Scientist: The target is a general stress protein from Bacteroidota: MQDPRHDEDGHIQNLTGAEALEKLKDLADGICMFTTFTDSRPAPSRPMALQGVDDDGMLYFFSAASSNKNHELAADPAVQLFFCNQGASEYLSLYGTTTISRDREKIEEYWNPFVKTWFQGGKDDPDLTVIRVQPENCRYWDTKNNQAVSWIKIAASLVTGKTMDDGVEGELKV

The starting minibinder is: MTIKEQLEKLTEMTKKRYPNLSDEEAFEMAVALLRSYYKDHPDKPATPEEFERLLDLADEIEF

This is the structural model for those sequences.
Amino acid sequence: MQDPRHDEDGHIQNLTGAEALEKLKDLADGICMFTTFTDSRPAPSRPMALQGVDDDGMLYFFSAASSNKNHELAADPAVQLFFCNQGASEYLSLYGTTTISRDREKIEEYWNPFVKTWFQGGKDDPDLTVIRVQPENCRYWDTKNNQAVSWIKIAASLVTGKTMDDGVEGELKV
Amino acid sequence: MTIKEQLEKLTEMTKKRYPNLSDEEAFEMAVALLRSYYKDHPDKPATPEEFERLLDLADEIEF
């Protein structure tokens, strides 16, 4: 059965380029459910903390080399991520392909105390790895307000947001 | 309890739970935890019971 929300009539917006990157950075935040692809049913999934999204749209996580998830990704690098922004009523379903490394530059960039609590050897912990996720297919839902209201706010932000110090033209402080 | 007092208490609790963190690192973690709390509860001051829950949730995140 075909998805009744497909592109012709729905409120689905297909974003590309800089708009897609900005939307991705907005929606991919905090904790996600990180699902790996195995023969197991249910699929293995666990909460993981996103460390950041770079300007190429790559997502970064820290992960233990010894973990089941790293072994699973070595066998099949595909991942399915789900982000839920409860306060904004926004959801992101992201399918991507992973690369596991010990990229020193990313370790230094994203290092923080939460990671240190898990990796007692610090930045040189032999079990510390970086998972880089390249998004392949992203779908999002914005259920806060109707679509017309949401688009008006987005357009106004794009027009005035270049100077950004956090707000729509200082009036956000209200 | 003021935000400053909340940060001081949560920093102390964080350092007790994670003794390998420096004072500065524990403070940085406490700031992040309180920002996360107030993002979801902008009008409800955090209590020490909520500090314990924040630290418990931090332990549940997998790496």

Colleague: The structures and binding effects are predictions, not measurements, and may be mistaken.

Scientist: Binder Ser36 has no steady contact, and Lys39 forms a salt bridge with target Asp29. Would S36Y/K39R hurt binding?

Colleague: No, it's predicted to help, and this becomes the reference. Tyr36 and binder Leu57 now rest against target Ile31. Arg39 keeps the bridge, hydrogen-bonds to Asp29's backbone and touches target Asn85. Either substitution could explain the gain.

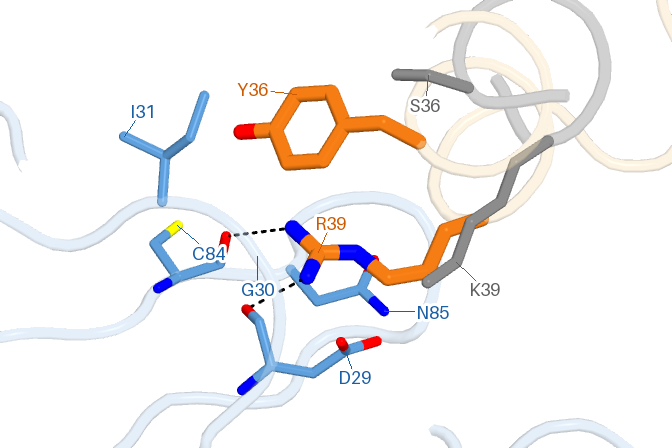
S36Y/K39R near target Asp29, Ile31 and Asn85, with old side chains gray, new ones orange and target residues blue. Dashes in these pictures mark polar contacts in a single prediction; only those that persist from model to model count as bonds in the text.

Scientist: Binder Glu28 lies against target Pro113, and Tyr36 against Ile31. Would E28H/Y36R be worth keeping?

Colleague: No, predicted binding declines sharply. His28 only grazes Pro113, and although Arg36 reaches Ile31, binder Leu57 loses it. A charge may suit that nonpolar spot poorly.

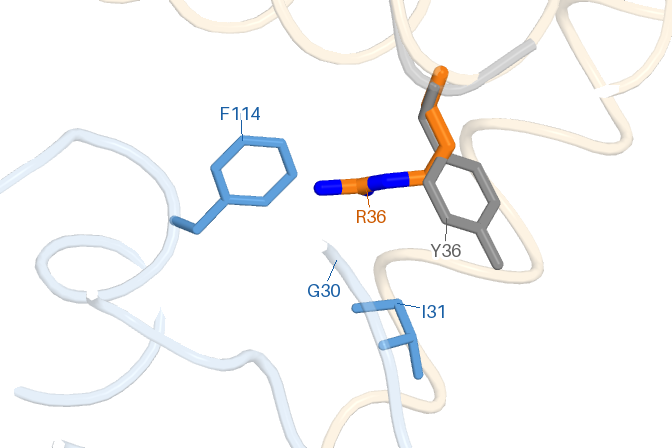
Y36R beside target Gly30, Ile31 and Phe114.

Scientist: Binder Asp40 skims target Asn85, Gln86 and Gly87, while Glu60 skims Pro47. What would happen with D40Q/E60Q?

Colleague: Binding is expected to improve, so both carry forward. Gln40 hydrogen-bonds to the target backbone at Cys84, Gln86 and Gly87, and binder Pro42 settles against Gly87, though binder Glu62 loses its bridge to target Lys69. Gln60 still skims Pro47. The longer, neutral Gln40 plausibly helps, but its effect isn't isolated.

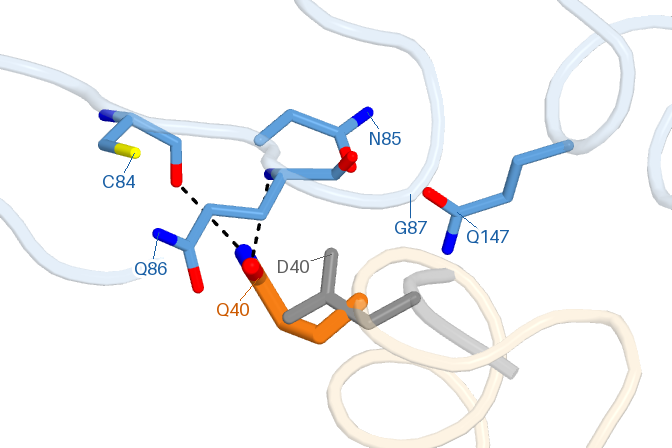
D40Q beside target Cys84 through Gly87.

Scientist: Binder Glu28 touches target Pro113, and Tyr36 covers Gly30 and Ile31. How does E28F/Y36F compare with the reference?

Colleague: It falls short in predicted affinity. Phe28 adds contact with target Asn112, while Phe36 keeps only Ile31. Tyrosine's hydroxyl may matter, though either substitution could be responsible.

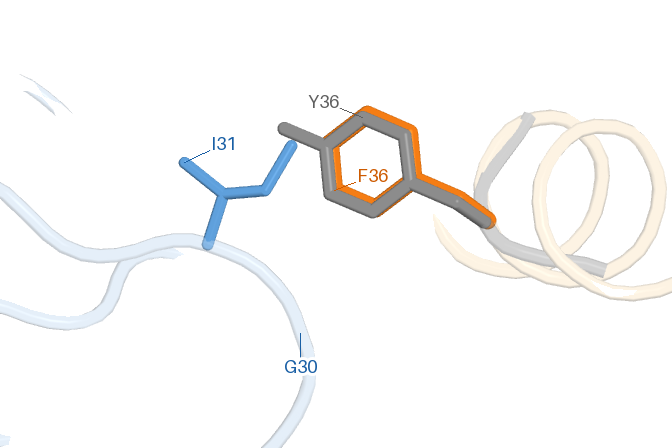
Y36F beside target Gly30 and Ile31.

Scientist: Binder Arg39 forms salt bridges with target Asp29 and Glu90, and binder Glu62 contacts target Arg46 and Pro47. Does R39E/E62Y weaken the interaction?

Colleague: Yes, greatly, according to the prediction. The binder can't be placed reliably, so the new contacts are unknown. Glu39 might be repelled by the target's acids.

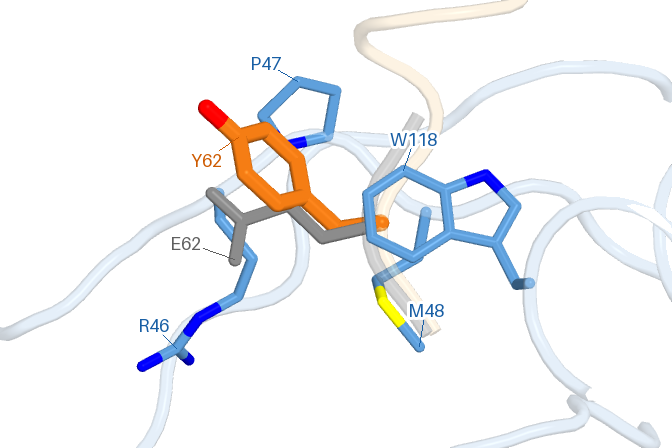
E62Y with target Arg46, Pro47, Met48 and Trp118.

Scientist: Binder Arg39 holds those bridges, and Gln40 bonds to the target backbone. Should R39E/Q40D count as a gain-of-binding variant?

Colleague: No, a large loss is predicted. Glu39 sits near the like charge of target Asp29, and Asp40 lacks the backbone bonds. Repulsion and lost hydrogen bonding probably both contribute.

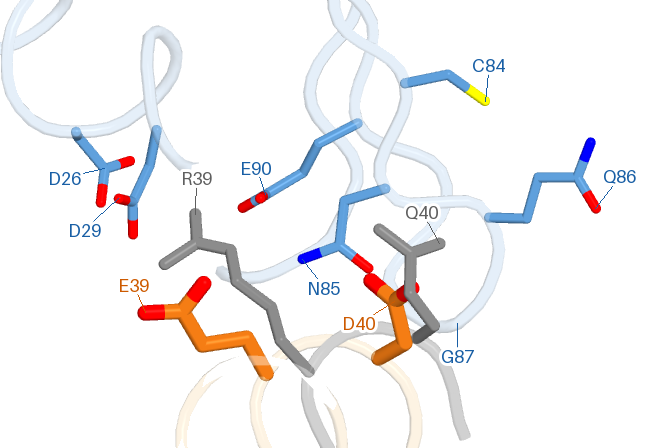
R39E/Q40D near target Asp26, Asp29, Cys84 through Gly87, and Glu90.

Scientist: Binder Arg35 also pairs with target Asp29. Would R35K hurt?

Colleague: No real effect is predicted, and the reference stands. Lys35 makes no lasting contact, suggesting that this bridge is dispensable, perhaps because binder Arg39 already engages Asp29.

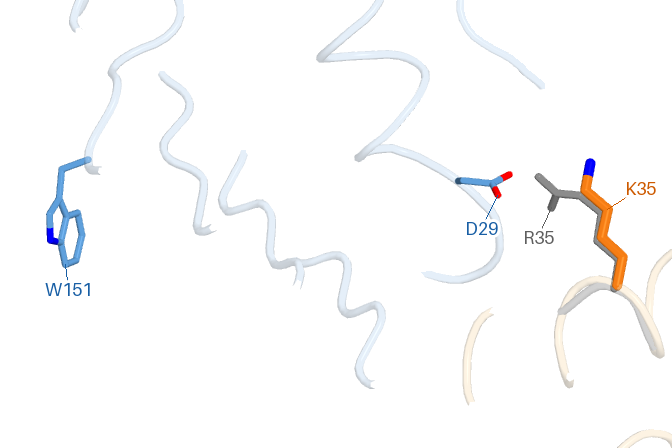
R35K with target Asp29 and Trp151.

Scientist: Asn20, in a binder loop, brushes target Lys116. Is N20D worth adopting?

Colleague: Not especially; computed binding barely changes. Asp20 also just brushes Lys116, apparently too loosely for its charge to help.

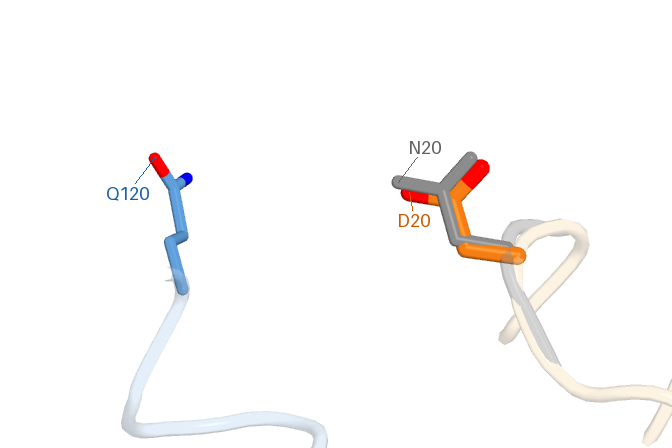
N20D with target Gln120.

Scientist: Leu57, on the binder's third helix, leans on target Ile31. Suppose L57E were introduced?

Colleague: Binding is expected to weaken. Glu57 loses that contact, and binder Met29, Ala32 and Leu33 lose contacts around target Pro113 and Phe114, although binder Ile61 gains some. Leucine probably supports the wider hydrophobic interface.

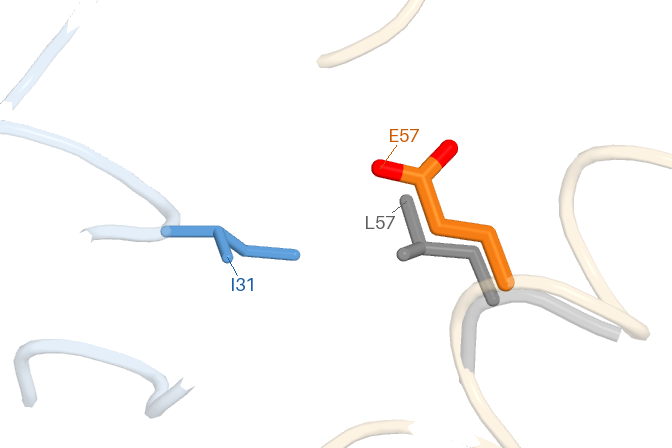
L57E beside target Ile31.

Scientist: Binder Gln40 bonds to the target backbone, and the terminal Phe63 nestles among target Phe62, Phe114, Val115, Trp118 and Phe119. How does Q40H/F63E compare with the reference?

Colleague: Its predicted affinity falls far short, and no dependable bound arrangement emerges. Burying a carboxylate in that aromatic pocket is probably costly, though His40 may contribute.

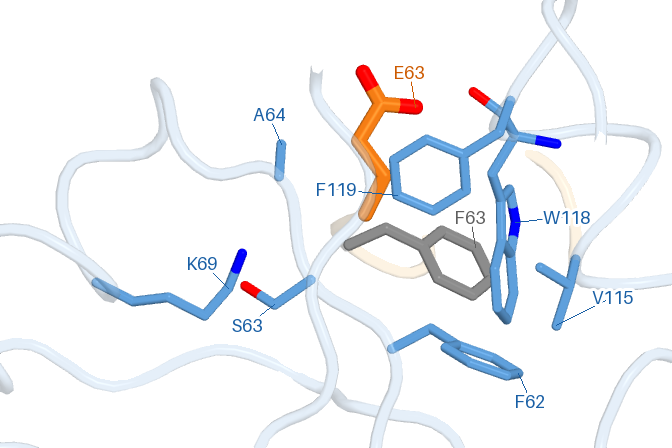
F63E with target Phe62, Val115, Trp118 and Phe119.

Scientist: Glu24, on the binder's second helix, has no stable target contact. Does E24K weaken the interaction?

Colleague: No, the modelled interaction is essentially unaffected, so Glu24 stays. Lys24 finds no partner either, which may explain the tolerance.

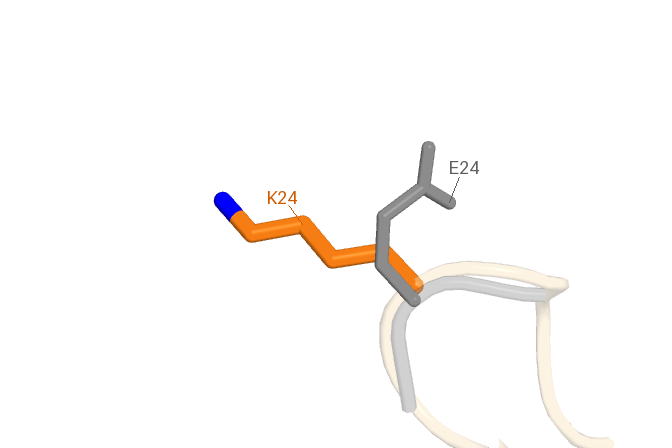
E24K, with no target residue close enough to draw.

Scientist: Phe27, on the same helix, also lacks a steady contact. Is F27R a gain-of-binding variant?

Colleague: Yes, it gains predicted binding and becomes the reference. Arg27 doesn't engage the target either, so the contacts don't explain why.

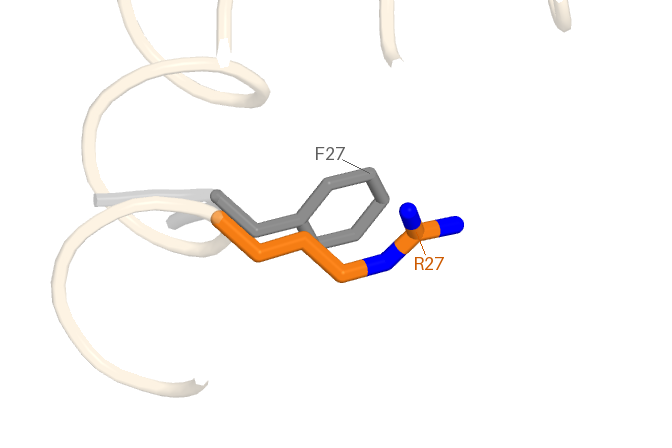
F27R, with no target residue near enough to show.

Scientist: Binder Tyr36 covers target Gly30 and Ile31, and Phe63 fills the aromatic pocket. Would Y36F/F63I hurt?

Colleague: Yes, it's predicted to hurt badly. Phe36 loses Gly30, and Ile63 loses target Phe114 and Val115 while picking up Ser63. Isoleucine likely underfills the pocket, but the two effects aren't separated.

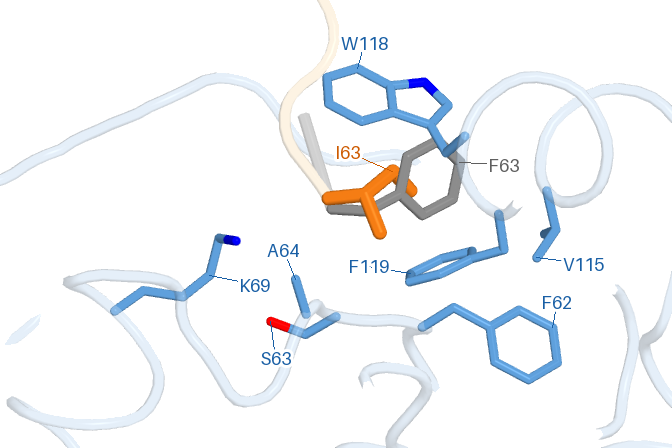
F63I with target Phe62, Ser63, Val115, Trp118 and Phe119.

Scientist: Binder Asn20 still grazes target Lys116. Would N20D be worth keeping alongside Arg27?

Colleague: Not especially; predicted binding again hardly moves, and the contact stays marginal.

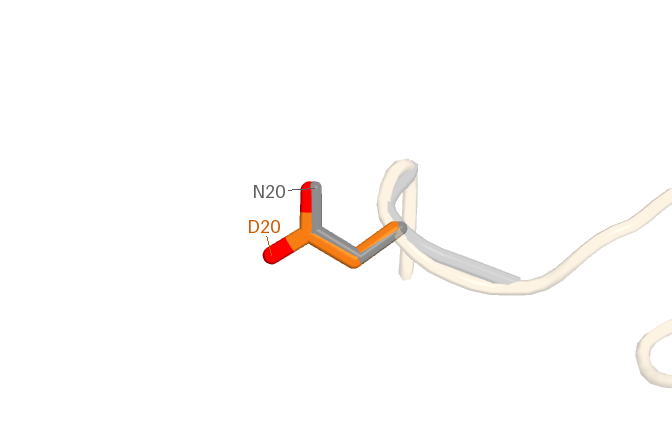
N20D, with no target residue within drawing range.

Scientist: Binder Pro42 sits in a loop against target Gly87. What would P42S do?

Colleague: It would probably weaken binding, the prediction says. Ser42 loses that contact, and may also loosen the loop next to binder Gln40.

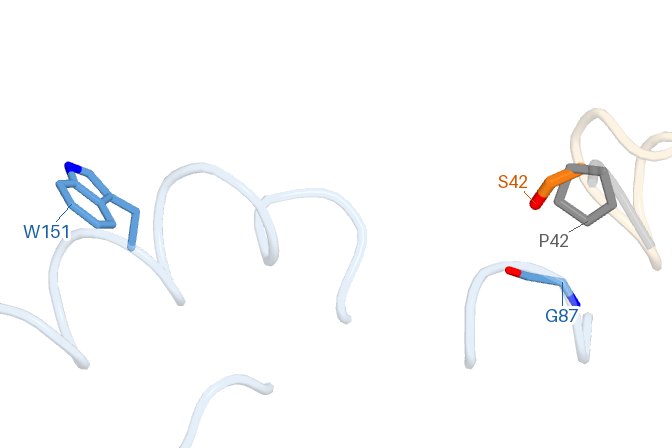
P42S with target Gly87 and Trp151.

Scientist: Binder Phe63 occupies the pocket, its backbone bonded to target Lys69. How does F63L alone compare?

Colleague: It falls short of the reference in predicted affinity. Leu63 reaches the same residues, but binder Leu21, Met29 and Ala32 lose target Lys116, Pro113 and Phe114, respectively. The larger, flat ring may seat the whole binder better.

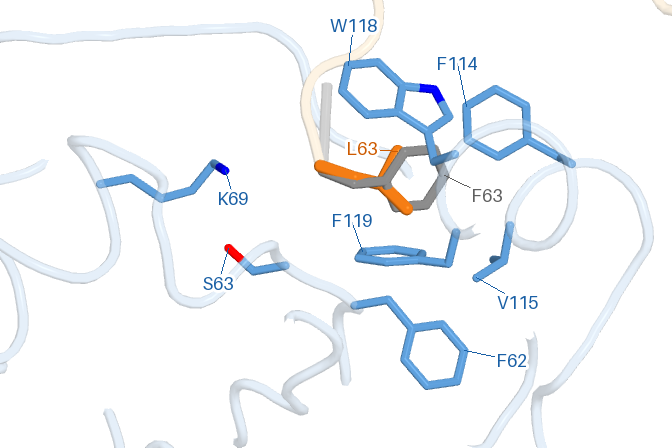
F63L among target Phe62, Phe114, Val115, Trp118 and Phe119.

Scientist: Which design is best overall?

Colleague: F27R/S36Y/K39R/D40Q/E60Q, predicted to bind far better than the start, with a confidently modelled interface: MTIKEQLEKLTEMTKKRYPNLSDEEAREMAVALLRYYYRQHPDKPATPEEFERLLDLADQIEF

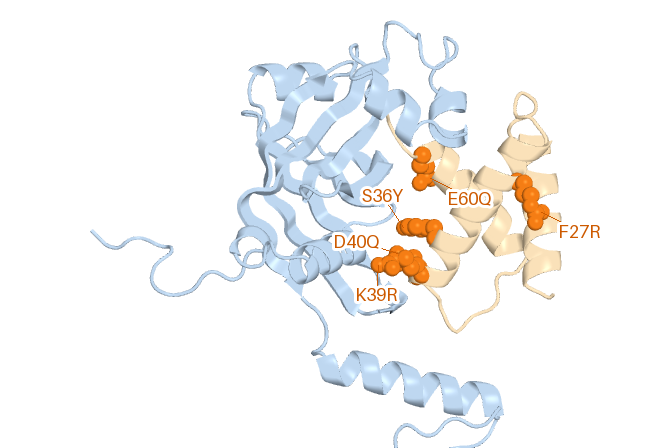
The final complex, with the target pale blue, the binder pale orange and the substituted side chains as orange spheres.

Scientist: What does this target want from a binder?

Colleague: The predictions favor a hydrophobic anchor, with binder Phe63 in the aromatic pocket, Tyr36 and Leu57 against target Ile31, and nonpolar Met29, Ala32 and Leu33 around target Phe114. On the polar side, they favor a positive Arg39 facing target Asp26 and Asp29, a neutral Gln40 bonding to the target backbone, and Pro42 against target Gly87. Binder Arg27 is favored too, for unclear reasons.

They argue against acids at binder positions 39, 40, 57 and 63, smaller side chains at 63, and replacing Tyr36 or Pro42, though the evidence at 36, 39 and 40, and for an acid at 63, comes only from paired substitutions.